# Shaping an antibody against 8-oxo-dGTP diphosphatase

The target is 8-oxo-dGTP diphosphatase from Candidatus Paracaedibacteraceae: MKHLTVVALALENDGGEILIVQRPETTYYPFYWEFPGGKIEPNETPEQALCREIFEEIDLIINVGDLTPLRFATHLYPHAHVTILLFSCKKWTGEIKLKEGQPGYQWVKANKIKDLKMPEGNYKILDVFC

The starting VH and VL, each numbered sequentially: VH: QVQLQESGPGLVAPSQSLSITCTVSGFDLTLYNVNWVRQPPGKGLEWLGMIFPNGVSSYNSALKSRLSISKDNSKSQVFLKMNSLHTDDTARYYCAREFRIGLKYWGQGTTVTVSS VL: DIVLTQSPASLSASVGETVTITCRASGNIYDDLAWYQQKQGKSPQLLVYYADELADGVPSRFSGSGSGTQYSLKINSLQPDDFGSYYCQHELGMLLTFGGGTKLEIK

This is the structural model for those sequences.
């Protein structure tokens, strides 16, 4: 069984909406909604990994110091046992550009995220949005 | 209120094409999948396919060659087209919206009869 | 592709009884299973999602359970309004499938 630790970002705009992105077609859960993020690489802190993944995936620059840890959860998927580390942030530089095959993104009110089709483990971290 | 309503032709001849429109309200087609499901008289539910927020569709593998699902986000409409109809395509046809991974919101369905 | 096999195909029960309907998957579906009730002439209604989560407005006498390849829907203290057909459903990625259904008749 492969064990993965991933980092995810709840990026909040001035309207109190959270950024969600669609997963690429080539993934296990194609076109499902998710928080942007990814795997932690060797010699990275979780915060460093998140800043790197956000730049690589959506072209935004985020400072490690602006990240706030929110929640973690674990979930067994068919392909891996995943630990998700969720951070929040309200500050960034740049404009969203989808760089890794994501077909789209949306800004969504926090109370609506739980109704969206997401990989099941993502629902376990949503209770922080009240 | 989340609502879905199917509109279809009622009676169609074999070998012709079926077109059904699902008109939705109370939600945004750019955020939610819409599914098509049919039910022949006295039979169980059969999933036909779905359309994703980005406009990509997926289909029941047994019916894929005959199905097309599309939508118009600005009109809040989802379209089902099925070619080369047979009499066993007679069914009640539903559109439904997902809530997470379950189909929570259903239309009333429209009956399509395929006969000569 | 995952195949869902429901049993029994039909059953009869009296008001006040407890019944259990089963759904077997051809492979592990990781609790990604929903249950629906359909009354004659009506659209299906979602009862349970993610194996054991009740949808809003569903009476607590309904419960879902199971894991892996074996799942069940239990109806405690059967009411006259509970008869109809019941379907399980699985979704993985871009594909969705229903079980064959169970018809519940009230004696």
């Amino acid at each position: 069984m492969k064990h993965l630790t991933v980092v995810a970002l709840a990026l909040e705009n001035d309207g109190g909406e959270i950024l969600i992105v669609q997963r690429p077609e080539t993934t296990y859960y194609p076109f499902y909604w998710e928080f942007p993020g990814g795997k932690i690489e060797p010699n990275e802190t979780p915060e460093q990994a998140l800043c790197r993944e956000i730049f690589e995936e959506i072209d935004l620059i985020i400072n490690v110091g602006d990240l706030t840890p929110l929640r973690f959860a674990t979930h067994l998927y068919p392909h891996a046992h995943v630990t998700i580390l969720l951070f929040s942030c309200k500050k960034w530089t740049g404009e969203i550009k989808l760089k890794e095959g994501q077909p789209g993104y949306q800004w969504v009110k926090a109370n609506k995220i739980k109704d969206l089709k997401m990989p099941e483990g993502n629902y376990k971290i949503l209770d922080v949005f009240c | 209120q989340v609502q879905l309503q199917e509109s279809g032709p009622g009676l169609v001849a074999p070998s012709q094409s079926l077109s059904i429109t699902c008109t939705v309200s109370g939600f945004d087609l750019t955020l939610y999948n819409v599914n098509w499901v049919r039910q022949p008289p006295g039979k169980g539910l059969e999933w036909l396919g779905m359309i994703f927020p980005n406009g990509v569709s997926s289909y029941n593998s047994a019916l894929k060659s005959r199905l097309s699902i599309s939508k118009d986000n600005s009109k809040s409409q989802v379209f089902l087209k099925m070619n080369s109809l047979h009499t066993d395509d007679t069914a009640r046809y539903y559109c439904a919206r997902e809530f997470r991974i379950g189909l929570k919101y259903w239309g009333q369905g429209t009956t399509v009869t395929v006969s000569s | 592709d995952i195949v869902l096999t429901q049993s029994p195909a039909s059953l009869s029960a009296s008001v006040g009884e407890t019944v259990t309907i089963t759904c077997r998957a051809s492979g592990n579906i990781y609790d990604d299973l929903a249950w629906y009730q359909q009354k004659q002439g009506k659209s299906p209604q979602l009862l349970v999602y993610y194996a054991d989560e009740l949808a809003d407005g569903v009476p607590s006498r309904f419960s879902g359970s199971g894991s892996g390849t074996q799942y069940s829907l239990k109806i405690n203290s059967l009411q006259p309004d509970d008869f109809g057909s019941y379907y399980c459903q699985h979704e993985l990625g871009m594909l969705l499938t229903f079980g064959g259904g169970t018809k519940l008749e009230i004696k």

All structures and binding outcomes here are computed predictions rather than measurements.

## Around target K117 and F31

Problem 1. How does VH N33D + VL L92G fare against the starting design?

Solution. It is predicted to fare better. VH N33 only grazes target K117, whereas aspartate forms a salt bridge with it. VL L92G removes faint contacts with target Y28, Y29 and Y32. Elsewhere, VH R100 gains a hydrogen bond to the target K114 backbone but loses its salt bridge to target E120. VL Y50 settles against target Y123, VL G93 loses its backbone bond to target Y32, and VL E53 nears the like-charged target E120. The new charge pair plausibly helps, though neither change is tested alone. This becomes the working design.

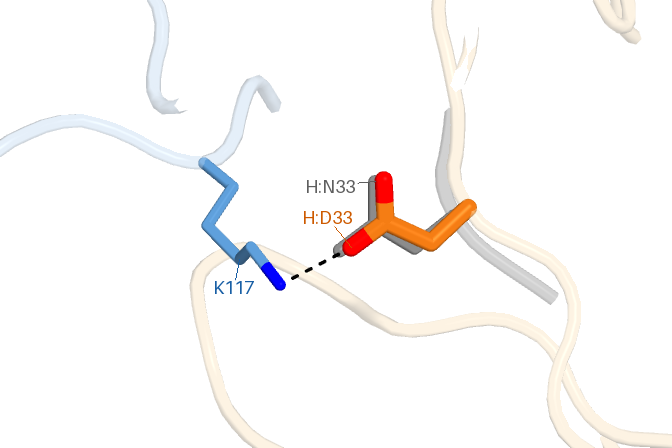
VH N33D beside target K117, with the old side chain gray, the new one orange and the target blue. Throughout, dashed lines are the polar contacts of just the one model drawn; a bond that most other predictions lack is treated as absent in the text.

Problem 2. Does VH F52A + VH I101L + VL M94F strengthen the working design's hold?

Solution. No, predicted binding is far weaker. VH F52 and VL M94 both rest on target F31, the methionine also meeting target E25 and P30, while VH I101 makes little contact. The variant cannot be placed reliably, so disturbed packing around target F31 is only a possible cause.

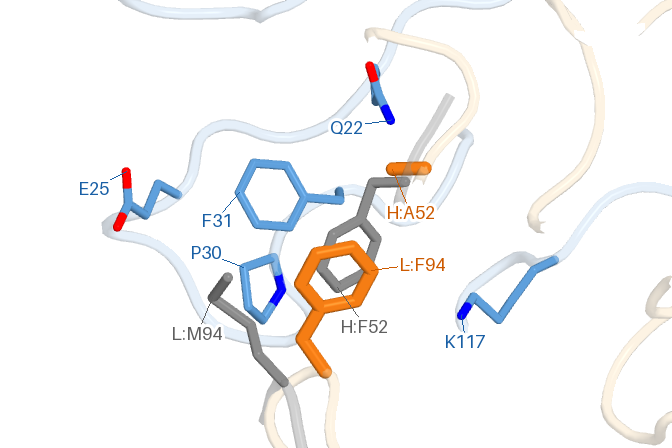
VL M94F + VH F52A near target E25, P30 and F31.

Problem 3. Does VH E98Y + VH R100F + VL G93Y leave binding unchanged?

Solution. No, modelled binding drops sharply. Aromatic rings cannot reproduce the salt bridge from VH E98 to target K117, or the side-chain bond from VH R100 to target K114. VL G93Y adds bulk where glycine skims target P30. No dependable structure shows which matters most.

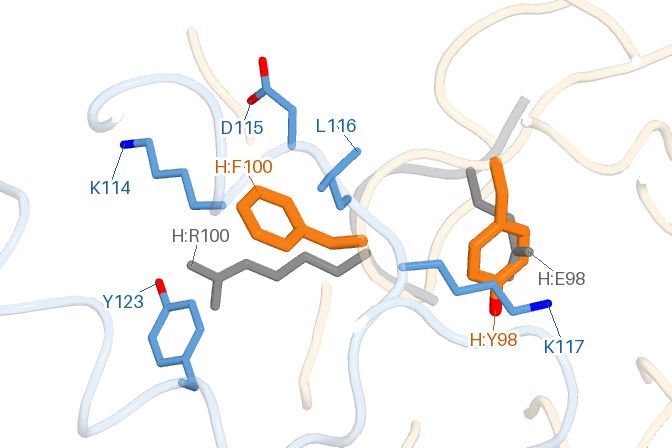
VH R100F + VH E98Y with target K114 to K117 and Y123.

Problem 4. Would VH Y32F + VH V56K + VL G93R be expected to raise or lower binding?

Solution. Raise it, most likely. VH F32 keeps the tyrosine's contact with target L116 and adds target D115, against which VH R100 stops packing. VH K56 lies against target F31 as valine does, but also reaches target E25 to form a salt bridge. VL R93 turns a glancing contact with target P30 into packing and hydrogen-bonds to the target E25 backbone. Long, positive side chains seem to suit this acidic edge, although the credit cannot be divided. All three changes join the working design.

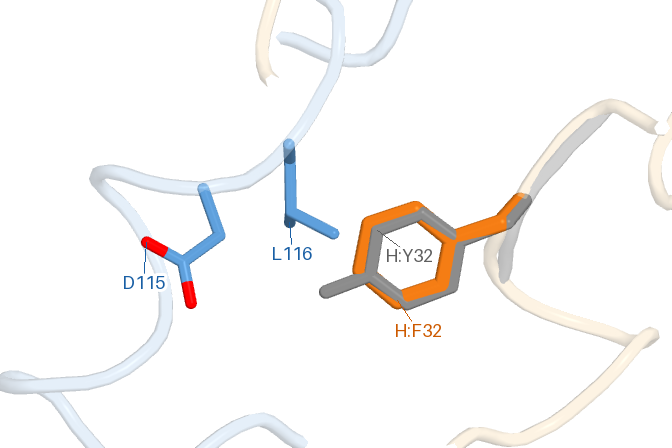
VH Y32F beside target D115 and L116.

## Around target W33, P103 and L116

Problem 5. Is VH L31Y + VH F99I + VL Y50M harmful or helpful to the complex?

Solution. Very harmful, by prediction. VH Y31 keeps the backbone bond to target W33 but loses leucine's packing there. It hydrogen-bonds to target Q106, while VH T30 ceases to. VH I99 still meets target D115, and VL M50 retains target E120 but loses Y123. Reduced contact with the target's aromatic rings may explain the drop.

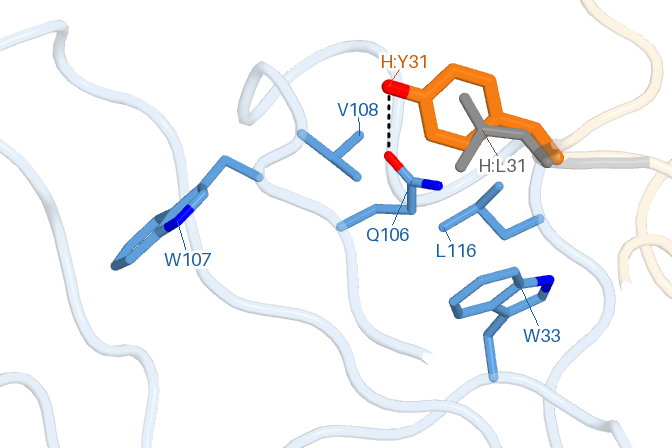
VH L31Y among target W33, Q106 and L116.

Problem 6. How does VH F32L + VH R100H compare with the working design?

Solution. It is predicted to fare much worse. VH F32 covers target D115 and L116, and VH R100 spans target K114, D115 and Y123. The replacements may lack the surface and reach to do this, but their placement is uncertain.

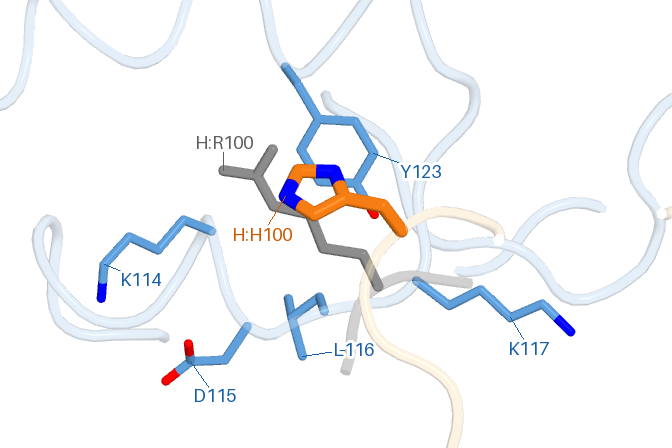
VH R100H near target K114, D115 and Y123.

Problem 7. Does VH N54K + VH E98R + VL Y30F tighten the antibody's grip?

Solution. No, computed binding weakens greatly. Beforehand, VH N54 contacts target F31 and P103, VL Y30 meets target P78, and VH E98 pairs with target K117. No trustworthy arrangement emerges afterwards. Reversing the charge beside that lysine is a reasonable suspect.

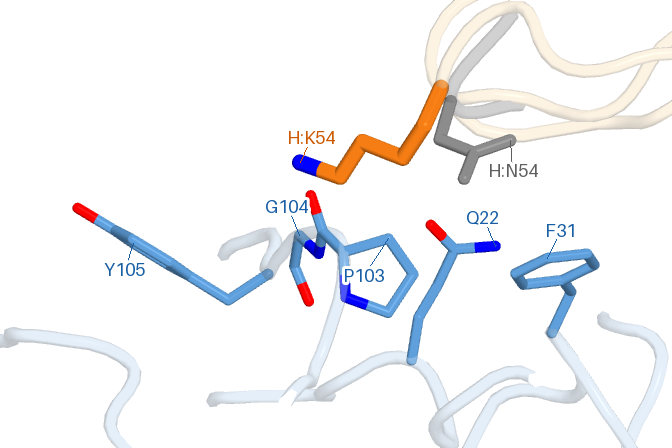
VH N54K, overlaid on the working design's pose, near target Q22, F31 and P103.

Problem 8. Does binding stay the same with VH N54S + VL Y50N?

Solution. No, it is predicted to fall steeply. VH S54 gives up asparagine's packing against target F31 and P103, merely brushing target Q22 and P103. VL N50 swaps ring contacts with target E120 and Y123 for a hydrogen bond to that glutamate. This bond apparently cannot repay the lost packing.

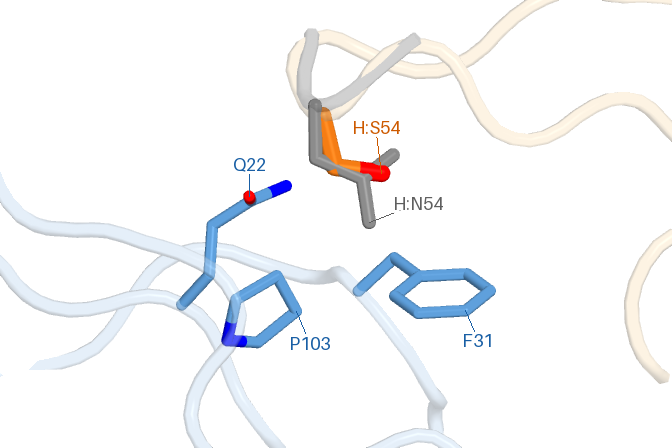
VH N54S with target Q22, F31 and P103.

Problem 9. Should we expect VH P53S + VH N54Y + VL Y50H to raise or lower binding?

Solution. Expect it to be much lower. VH S53 exchanges proline's contact with target W33 for a hydrogen bond to target Q22. VH Y54 preserves contact with target F31 and P103, while VL H50 keeps target E120 but loses Y123. As in step 5, poorer coverage of target W33 and Y123 may be responsible.

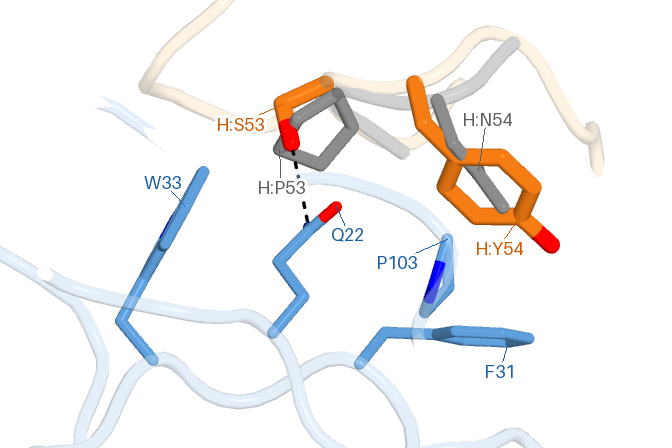
VH N54Y + VH P53S among target Q22, F31, W33 and P103.

## Target K114 to Y123, and P78

Problem 10. Does VH F32P + VH R100K + VL Y30F help or harm the complex?

Solution. It harms the modelled complex badly. VH P32 loses the ring's contacts with target D115 and L116, and neighbouring VH L31 stops packing against target W33. VH K100 retains the target D115 backbone bond and Y123 contact, but not the bond to target K114. VL F30 still meets target P78, and VH I101 gains contact with target K117. Proline may distort its loop, and lysine seems only a partial substitute for arginine.

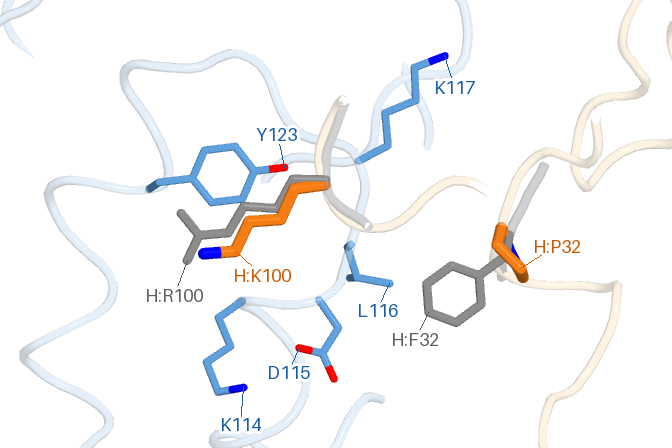
VH R100K + VH F32P beside target K114 to K117 and Y123.

Problem 11. How does VH F99T + VL Y50R fare against the working design?

Solution. Far worse, in the prediction. VH T99 keeps little of phenylalanine's contact with target D115. VL R50 forms a salt bridge with target E120 but forfeits tyrosine's packing against target E120 and Y123. Matching charges appears insufficient when ring contacts disappear.

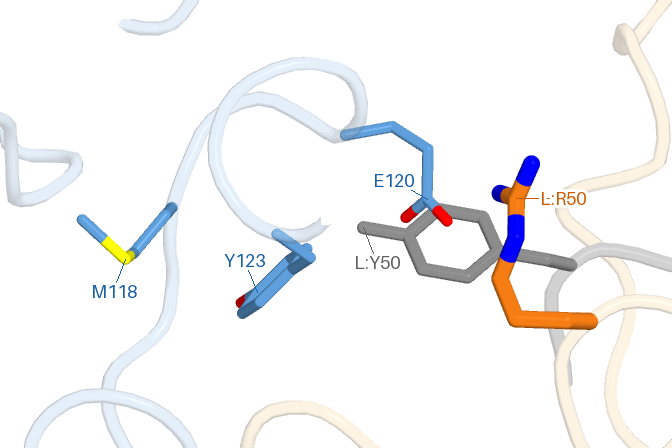
VL Y50R near target M118, E120 and Y123.

Problem 12. Does VH F99R + VL E53M strengthen binding?

Solution. No, expected binding is much weaker. Removing the VL E53 charge near target E120 might ease repulsion, but VH F99R removes the ring resting on target D115. Without a reliable structure, the contacts cannot settle the cause.

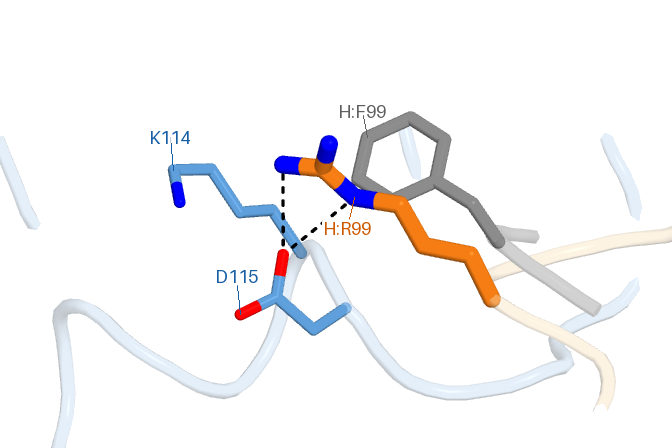
VH F99R beside target K114 and D115.

Problem 13. Is binding unchanged by VH I101D + VL Y30H?

Solution. No, predicted binding goes down. VH D101 loses isoleucine's faint contact with target Y32, while VL H30 still meets target P78. VH F99 also stops packing against target D115, suggesting an indirect effect on its loop.

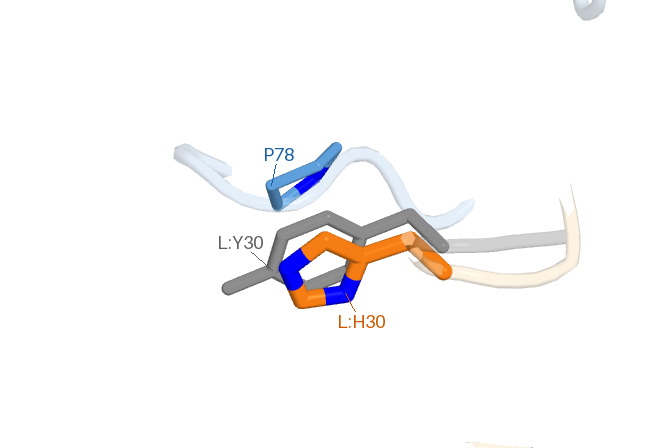
VL Y30H beside target P78.

Problem 14. Would VH P53Q + VH R100D be expected to raise or lower binding?

Solution. Lower it greatly, most likely. The changes remove the proline against target W33 and the arginine bonded to target K114. Aspartate is short and cannot donate that side-chain hydrogen bond, a plausible cost, though the new pose is unresolved.

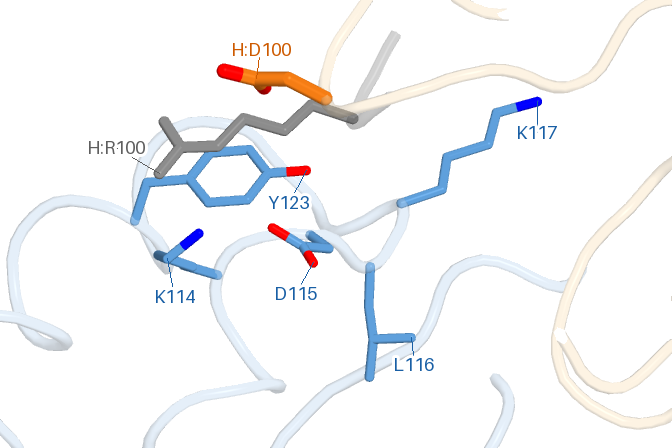
VH R100D, overlaid on the working design's pose, near target K114, D115 and Y123.

Problem 15. Is VH P53K + VH R100V + VL Y50K harmful or helpful?

Solution. It is predicted to be very harmful. The antibody docks differently: VH residue 53 moves from target W33 to Y29 and Y32, and VH residue 100 leaves target K114, D115 and Y123 for Q22, F31 and P103. VL residue 50 abandons target E120 and Y123 for the P103 backbone. These new contacts apparently fail to replace the original fit.

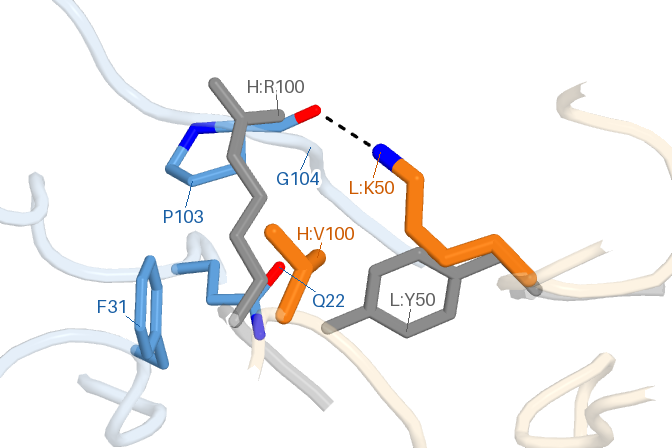
VH R100V + VL Y50K near target Q22, F31 and P103, with the earlier antibody overlaid on the new pose.

## The whole interface

The best predicted design comes from step 4 and carries VH Y32F + VH N33D + VH V56K + VL L92G + VL G93R: VH: QVQLQESGPGLVAPSQSLSITCTVSGFDLTLFDVNWVRQPPGKGLEWLGMIFPNGKSSYNSALKSRLSISKDNSKSQVFLKMNSLHTDDTARYYCAREFRIGLKYWGQGTTVTVSS VL: DIVLTQSPASLSASVGETVTITCRASGNIYDDLAWYQQKQGKSPQLLVYYADELADGVPSRFSGSGSGTQYSLKINSLQPDDFGSYYCQHEGRMLLTFGGGTKLEIK

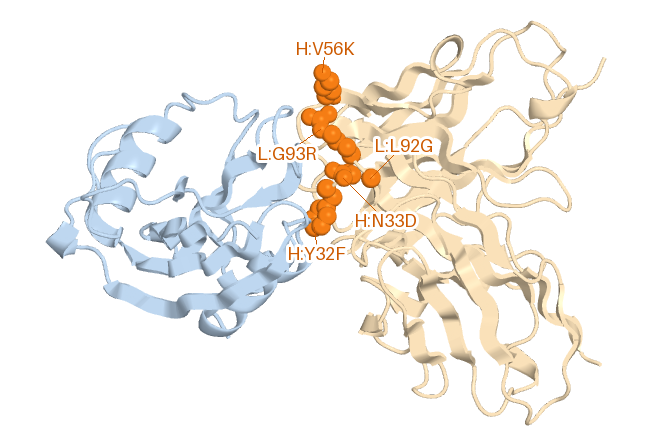
The final complex, with the target pale blue, the antibody pale orange and the changed side chains as orange spheres.

The predictions favor acidic side chains at VH 33, VH 98 and VL 91 around target K117, and long, positive ones at VH 56 and VL 93 near target E25.

They also favor close packing: VH L31 and VH P53 on target W33; VH F52, VH N54 and VL M94 around target F31; rings at VH 32 and VH 99 along target D115; and VL Y50 across target E120 and Y123. Arginine at VH 100 supplies both reach and hydrogen bonding.

They discourage reversing charge beside target K117, placing proline at VH 32, and trading packing for an isolated polar bond. Because every step combines changes, these preferences for single positions remain inferences.